# Editing a nanobody against a response regulator receiver domain

The target is a response regulator receiver domain-containing protein from Paracoccaceae, and the binder is a 118-residue nanobody. Structures and binding outcomes here all come from computation, with nothing measured experimentally.

Target sequence: MSRLILIVEDEILVGLDLSEALHEAGFRTRLARDMFSALRIALEDTVDLATMDVNLAHDTDGVETAIRLRQAHDVPSVFVSASLDGKTRERAQASGPVGFLDKPVATQQLVGVVTRYLAQADAAGPRA

Starting nanobody: EVQLVESGGGLVQAGGSLRLSCAASGSISNIAISRWYRQAPGKQRELVASIFRGGYLYYVDSVKGRFTISRDNAENTLYLQMNSLKPEDTAVYYCWDRVAGNPPRDYWGQGTQVTVSS

Predicted starting complex, target first:
Amino acid sequence: MSRLILIVEDEILVGLDLSEALHEAGFRTRLARDMFSALRIALEDTVDLATMDVNLAHDTDGVETAIRLRQAHDVPSVFVSASLDGKTRERAQASGPVGFLDKPVATQQLVGVVTRYLAQADAAGPRA
Amino acid sequence: EVQLVESGGGLVQAGGSLRLSCAASGSISNIAISRWYRQAPGKQRELVASIFRGGYLYYVDSVKGRFTISRDNAENTLYLQMNSLKPEDTAVYYCWDRVAGNPPRDYWGQGTQVTVSS
């Protein structure tokens, strides 16, 4: 069964672009535009990893979303942000982040990070 | 090396009950989430129920009130009690465990057939 990547991004065109790139790499994807949608998807489906826009719409916190995804569902996150200051990066550590990528991020760079990270689970345990 | 093995499936008449079990063939610890999935002929595999380490339970609407997921932590065994069975519950049932980690590791059972006759 293909790995499922949750894309947490409030800009629909950006989310669709990431979805297409990940799909071409063999992943399934689901898009969430806010924290409640992200948590509901993780409840309903087997999510392997989230890509997380730190700056979601006002009143929505990408770092808090990632923390809750890790704590409730053991879903790790790769953060994508235009500029991540030290305090925000420090706060994000509670989510056990996979990595931090600066915007603008090349979709192949993101796909590479996701693929390398998830390959560690394949090497460590059986999926057959 | 760890495998999950389901048991307890079989043929039952509508309105009947079955209890599915899922046991690990080896040592498995630090389970964050356990779930039952099912796959009916010609359909995609679907979630049935989840149990989380903190005890929270989730059921899809079609089984609420009829199915109960539980886990015996001492025996490391996952259960699905299925009551008031309907022909549409006919499927292969799979257990699934997510072991916490970085990255997390997922283990699947091989499935047990449940057939509900009208």
């Amino acid at each position: 069964m293909s790995r499922l990547i949750l894309i947490v991004e409030d800009e629909i065109l950006v989310g669709l672009d990431l979805s297409e790139a990940l799909h071409e790499a063999g992943f399934r994807t689901r898009l969430a535009r806010d924290m409640f949608s992200a948590l509901r998807i993780a409840l309903e489906d087997t999510v392997d990893l989230a890509t997380m826009d730190v700056n979601l719409a006002h009143d929505t916190d990408g770092v808090e979303t990632a923390i809750r995804l890790r704590q409730a569902h053991d879903v790790p996150s790769v953060f994508v942000s235009a500029s991540l200051d030290g305090k925000t990066r420090e706060r994000a550590q509670a989510s056990g982040p996979v990595g931090f990528l600066d915007k603008p991020v090349a979709t192949q760079q993101l796909v590479g990070v996701v693929t390398r990270y998830l390959a560690q689970a394949d090497a460590a345990g059986p999926r057959a | 090396e760890v495998q999950l093995v389901e048991s307890g499936g079989g043929l039952v008449q509508a309105g009947g009950s079955l209890r599915l079990s899922c046991a690990a063939s080896g040592s498995i610890s630090n389970i964050a989430i356990s779930r039952w999935y099912r796959q009916a002929p010609g359909k995609q595999r679907e979630l049935v129920a989840s149990i989380f380490r903190g005890g929270y339970l989730y059921y899809v609407d079609s089984v609420k009130g009829r199915f109960t997921i539980s886990r015996d932590n001492a025996e490391n065994t996952l259960y699905l009690q299925m009551n008031s069975l309907k022909p549409e519950d006919t499927a292969v049932y799979y257990c699934w465990d997510r072991v916490a980690g970085n990255p997390p590791r997922d283990y699947w059972g091989q499935g047990t057939q449940v057939t509900v006759s009208s």

Numbering is sequential along each chain, not by an antibody scheme. The nanobody's CDR3 lies across the target's Asp48, Arg70, Asp74, Pro76 and the helix carrying Tyr117. CDR1, CDR2 and nearby framework residues meet the target's Ala42 to Thr46 stretch and His73.

Each variant is compared with the parent sequence, the best design up to that point. Edited positions always belong to the nanobody.

## R98V + P103L

R98V + P103L is predicted to bind far more weakly. In the parent sequence, Arg98 forms a salt bridge with target Asp48 and a hydrogen bond to the Val47 backbone, while Pro103 rests against target Tyr117, Gln120 and Ala121. Valine cannot make those polar contacts, and leucine may loosen the loop. The variant has no reliable pose, so these explanations are inferences.

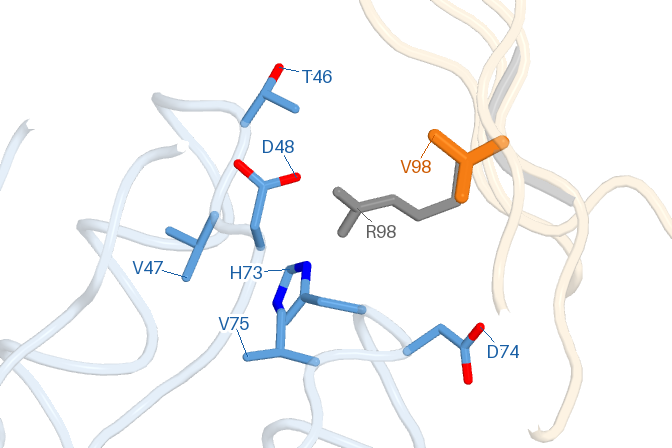
R98V overlaid on the parent pose near target Val47 and Asp48, with the old side chain gray, the new one orange and target residues blue. Dashes in these pictures mark polar contacts in a single prediction; the text follows the consensus of the predictions, so the two can differ.

## A100H + P104R

Predicted binding is much weaker with A100H + P104R, and no convincing complex emerges. Ala100 only grazes target Asp74, whereas Pro104 fits against Asp74 and Pro76. A long, flexible arginine may be a poor substitute for that compact ring, though the histidine could also contribute.

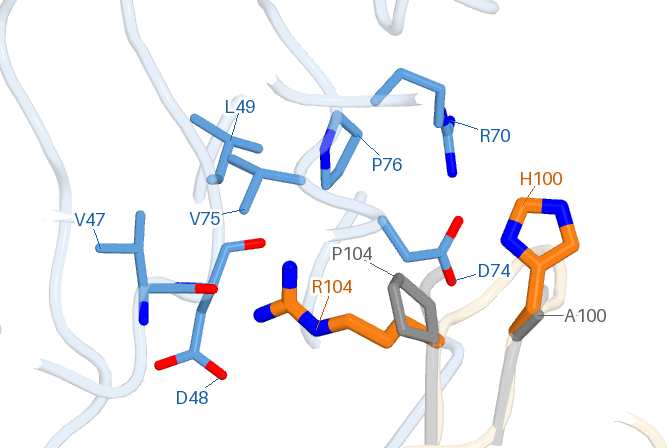
A100H and P104R overlaid on the parent pose near target Asp74 and Pro76.

## F52H + Y58D + N102D

This triple edit is expected to be a much stronger binder and becomes the parent sequence. In CDR2, Phe52 lay against target Leu43 and His73; His52 instead hydrogen-bonds to the Gln71 backbone and touches Ala72. Asp58 keeps the Leu43 contact that tyrosine made, and nanobody Arg35 and Leu47 now pack there too.

In CDR3, Asp102 turns asparagine's hydrogen bond with target Arg70 into a salt bridge while still engaging Tyr117. The new polar pairings plausibly outweigh the loss of the bridge from Arg98 to target Asp48, but no single edit can be credited.

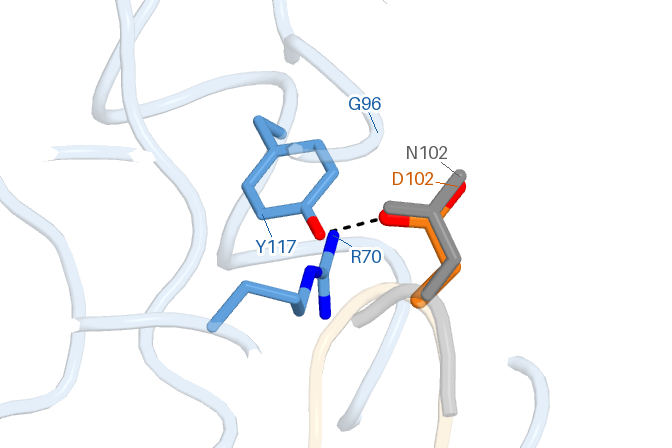
N102D beside target Arg70 and Tyr117.

## D102Y + D106Y

D102Y + D106Y is predicted to diminish binding sharply, leaving the nanobody's placement uncertain. Tyrosine at 106 removes an acid lying close to target Asp48, but tyrosine at 102 gives up the charge that pairs with target Arg70. That loss, or the bulk of the rings, may outweigh any relief from repulsion.

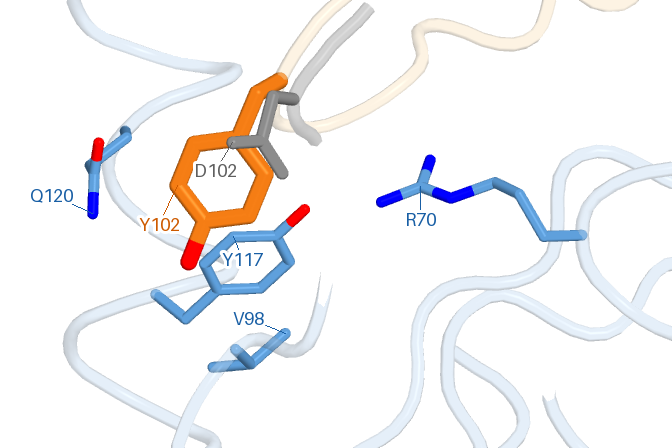
D102Y overlaid on the parent pose near target Arg70 and Tyr117.

## R98I + R105K

With R98I + R105K, predicted binding falls steeply and no dependable pose is found. Arg98 hydrogen-bonds to the target backbone at Val47 and His73, which isoleucine's side chain cannot do. Arg105 bonds to the backbone of target Ala121 and lies against Gly125 and Pro126. Lysine keeps its charge, so the loss of Arg98 seems the likelier cause.

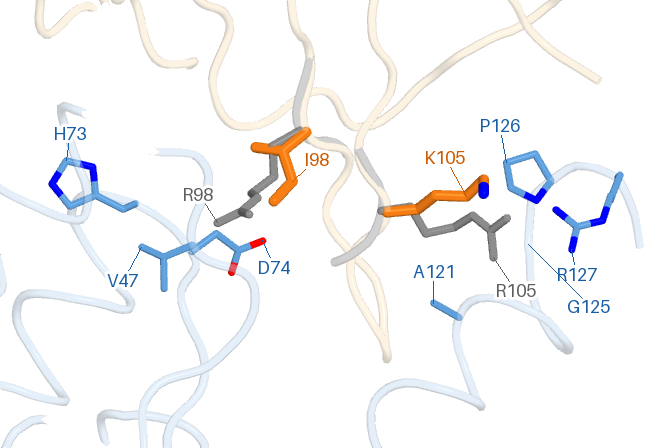
R98I and R105K overlaid on the parent pose near target Val47, His73 and Ala121.

## A100Y + Y107V

The A100Y + Y107V variant is far inferior by the score and lacks a well-defined pose. Ala100 only brushes target Asp74, and Tyr107 scarcely reaches target Pro126. Such faint contacts do not explain the result; a change in CDR3 shape is one possibility.

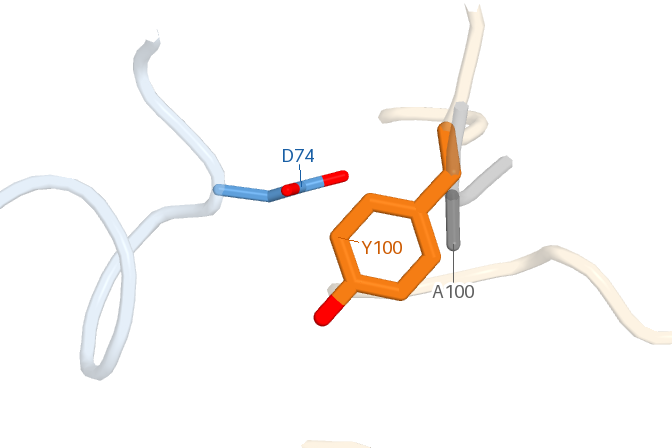
A100Y overlaid on the parent pose beside target Asp74.

## D102Y + D106E + Y107H

These edits together are expected to make a much weaker binder, with no trustworthy placement. Tyrosine again replaces the acid that engages target Arg70 and Tyr117. Glutamate at 106 keeps a negative charge near target Asp48, and position 107 had little contact to lose. Both variants carrying Tyr102 fare badly, which casts suspicion on it without isolating it.

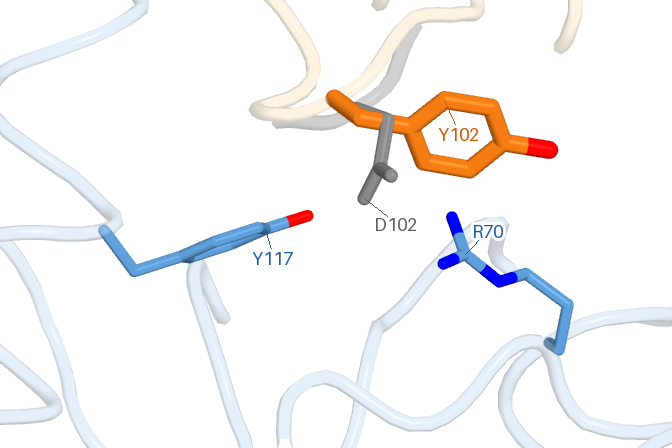
D102Y overlaid on the parent pose with target Arg70 and Tyr117.

## A100K + D106N

A100K + D106N is predicted to bind more tightly, and both edits are carried forward. Lys100, like alanine, hardly touches target Asp74, although its charge may suit this acidic area. Asn106 replaces a repulsion from target Asp48 with a hydrogen bond, using an amide of about the same size.

Nanobody Arg98 also regains its salt bridge to Asp48, and Ala32 settles against target Asp74. The contacts suggest that neutralizing position 106 matters more, but the edits are not tested separately.

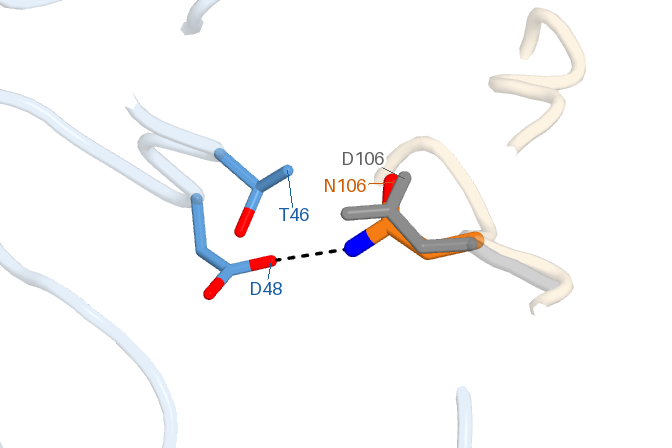
D106N beside target Thr46 and Asp48.

## S50P + R105G

Predicted binding is far weaker for S50P + R105G, whose docking is unresolved. Ser50 only skims target Leu43, and Arg105 now lies just within reach of target Ala121 and Ala124. Lost contacts explain little here. Proline may distort the strand at the start of CDR2, or glycine may make CDR3 too flexible.

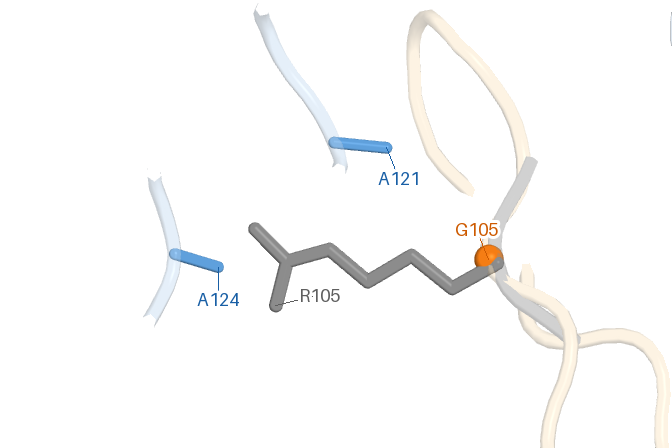
R105G near target Ala121 and Ala124.

## R98E + R105D

R98E + R105D is predicted to diminish binding severely and yields no credible pose. In this parent sequence, Arg98 bridges to target Asp48 and hydrogen-bonds to the backbone of Val47, His73 and Asp74. Glutamate would forfeit those bonds and put a negative charge among acids. Arg105 has little direct contact, so position 98 is the stronger suspect.

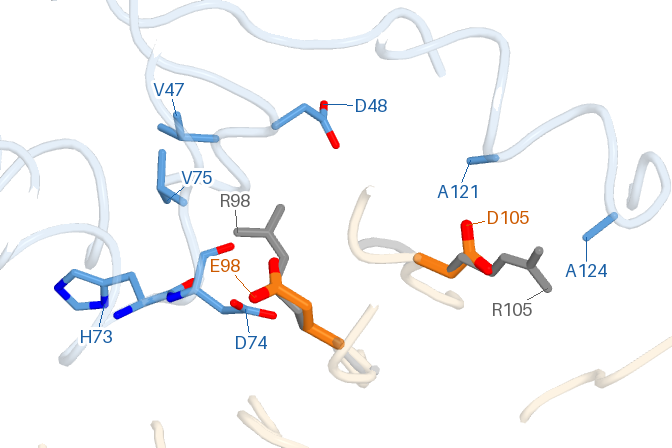
R98E and R105D overlaid on the parent pose near target Asp48, Asp74 and Ala121.

## R98N + D102P

A much weaker binder is expected from R98N + D102P, and its position on the target is unclear. Asparagine is polar but lacks arginine's charge and reach toward target Asp48. Proline cannot reproduce the hydrogen bond from Asp102 to target Tyr117, and it constrains the backbone. Either change could account for the drop.

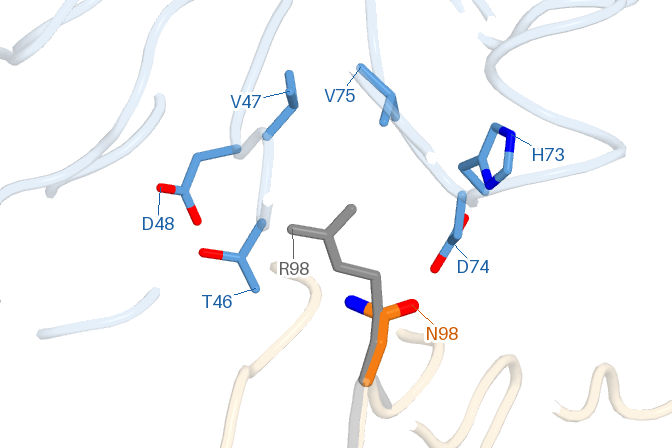
R98N overlaid on the parent pose near target Val47, Asp48 and His73.

## P103N + P104Y

Replacing both prolines through P103N + P104Y makes predicted binding much weaker, with no settled pose. Pro103 nestles against target Tyr117, Leu118, Gln120 and Ala121, while Pro104 covers Asp74 and Pro76. The pair probably supplies both a close fit and a stiff backbone, which a polar amide and a large aromatic ring may not preserve.

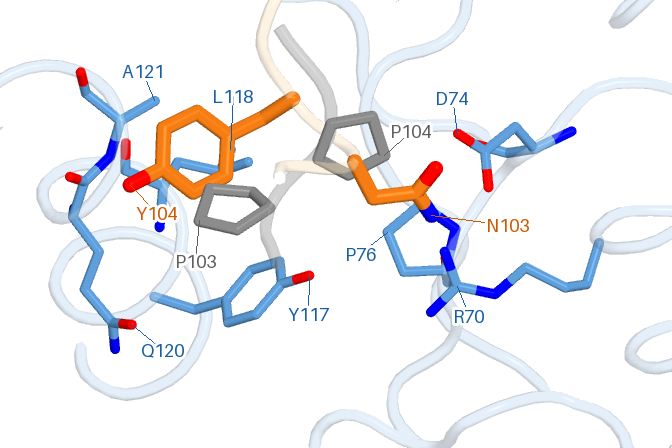
P103N and P104Y overlaid on the parent pose near target Asp74, Pro76 and Tyr117.

## P103Q + R105H + N106D

By the score, P103Q + R105H + N106D is greatly inferior, and it cannot be placed reliably. Glutamine removes the proline ring from the target's Tyr117 helix, histidine replaces a lightly engaged arginine, and aspartate restores the like charge beside target Asp48. Earlier designs docked with Asp106, so that reversal alone is unlikely to explain the lost pose.

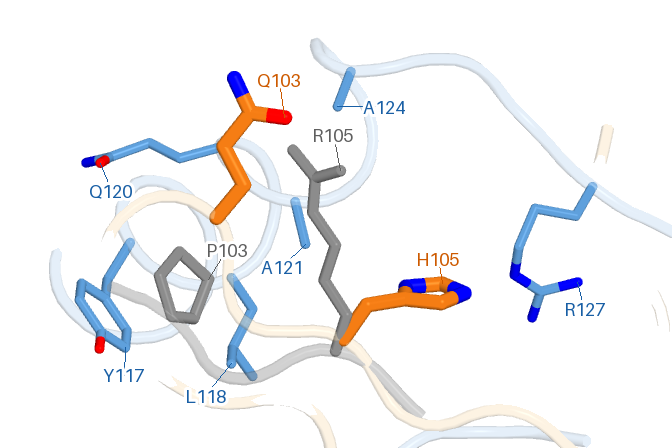
P103Q and R105H overlaid on the parent pose near target Tyr117, Ala121 and Ala124.

## G54D + D102E

G54D + D102E is predicted to boost binding and becomes the parent sequence. Position 54 in CDR2 has no consistent target contact before or after. In the preceding design, Asp102 still bonds to target Tyr117 but no longer bridges to Arg70, whereas Glu102 does both. Its extra methylene plausibly supplies the reach, although an indirect contribution from Asp54 remains possible.

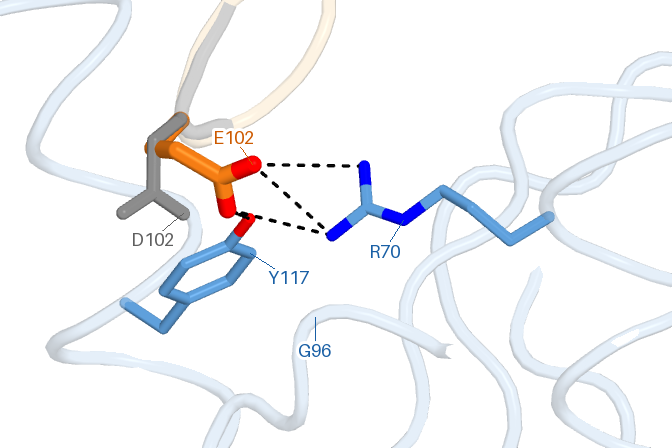
D102E beside target Arg70 and Tyr117.

## V99S + P104Y

The V99S + P104Y variant is predicted to bind much more weakly and finds no clear pose. Val99 has only a glancing contact with target Asp74, while Pro104 sits against Asp74 and Pro76. As in the other variants lacking Pro104, lost fit or rigidity is a reasonable explanation, though serine may share the blame.

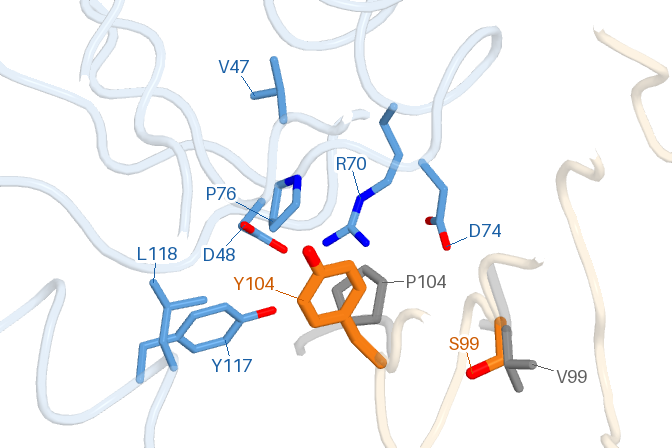
V99S and P104Y overlaid on the parent pose near target Asp74 and Pro76.

## The resulting design

The best design overall carries F52H + G54D + Y58D + A100K + N102E + D106N. It is expected to be a far stronger binder than the starting nanobody, and its interface is modelled with confidence.

Final nanobody: EVQLVESGGGLVQAGGSLRLSCAASGSISNIAISRWYRQAPGKQRELVASIHRDGYLDYVDSVKGRFTISRDNAENTLYLQMNSLKPEDTAVYYCWDRVKGEPPRNYWGQGTQVTVSS

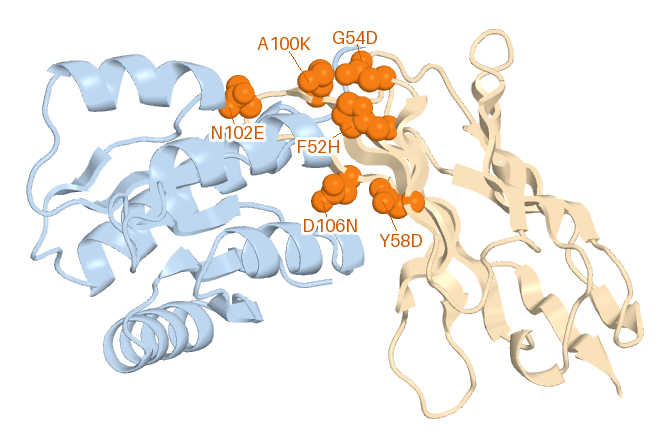
The final complex, with the target pale blue, the nanobody pale orange and side chains that differ from the start as orange spheres.

## What this target wants from a binder

The predictions favor a CDR3 that matches the target's local charges. That means a long, basic arginine at 98 for target Asp48 and the neighboring backbone, and a neutral amide at 106 to hydrogen-bond with Asp48. Position 102 suits an acid that reaches target Arg70 and Tyr117, with glutamate in the best design. Prolines at 103 and 104 provide compact packing against the target's Tyr117 helix and Pro76.

Outside CDR3, the favored design uses His52 to bond with the target's Gln71 backbone and Arg35 to bond along the backbone around Leu43. Nanobody Leu47 and Asp58 meet target Leu43, while aromatic Tyr37, Trp96 and Trp108 surround target Thr46.

The predictions argue against replacing Arg98 or either proline, putting tyrosine or proline at 102, or keeping an acid at 106. Lightly contacting positions also call for care, since aromatic rings at 100 and substitutions at 105 appear only in much poorer variants. Every variant combines edits, so these preferences are patterns rather than isolated effects.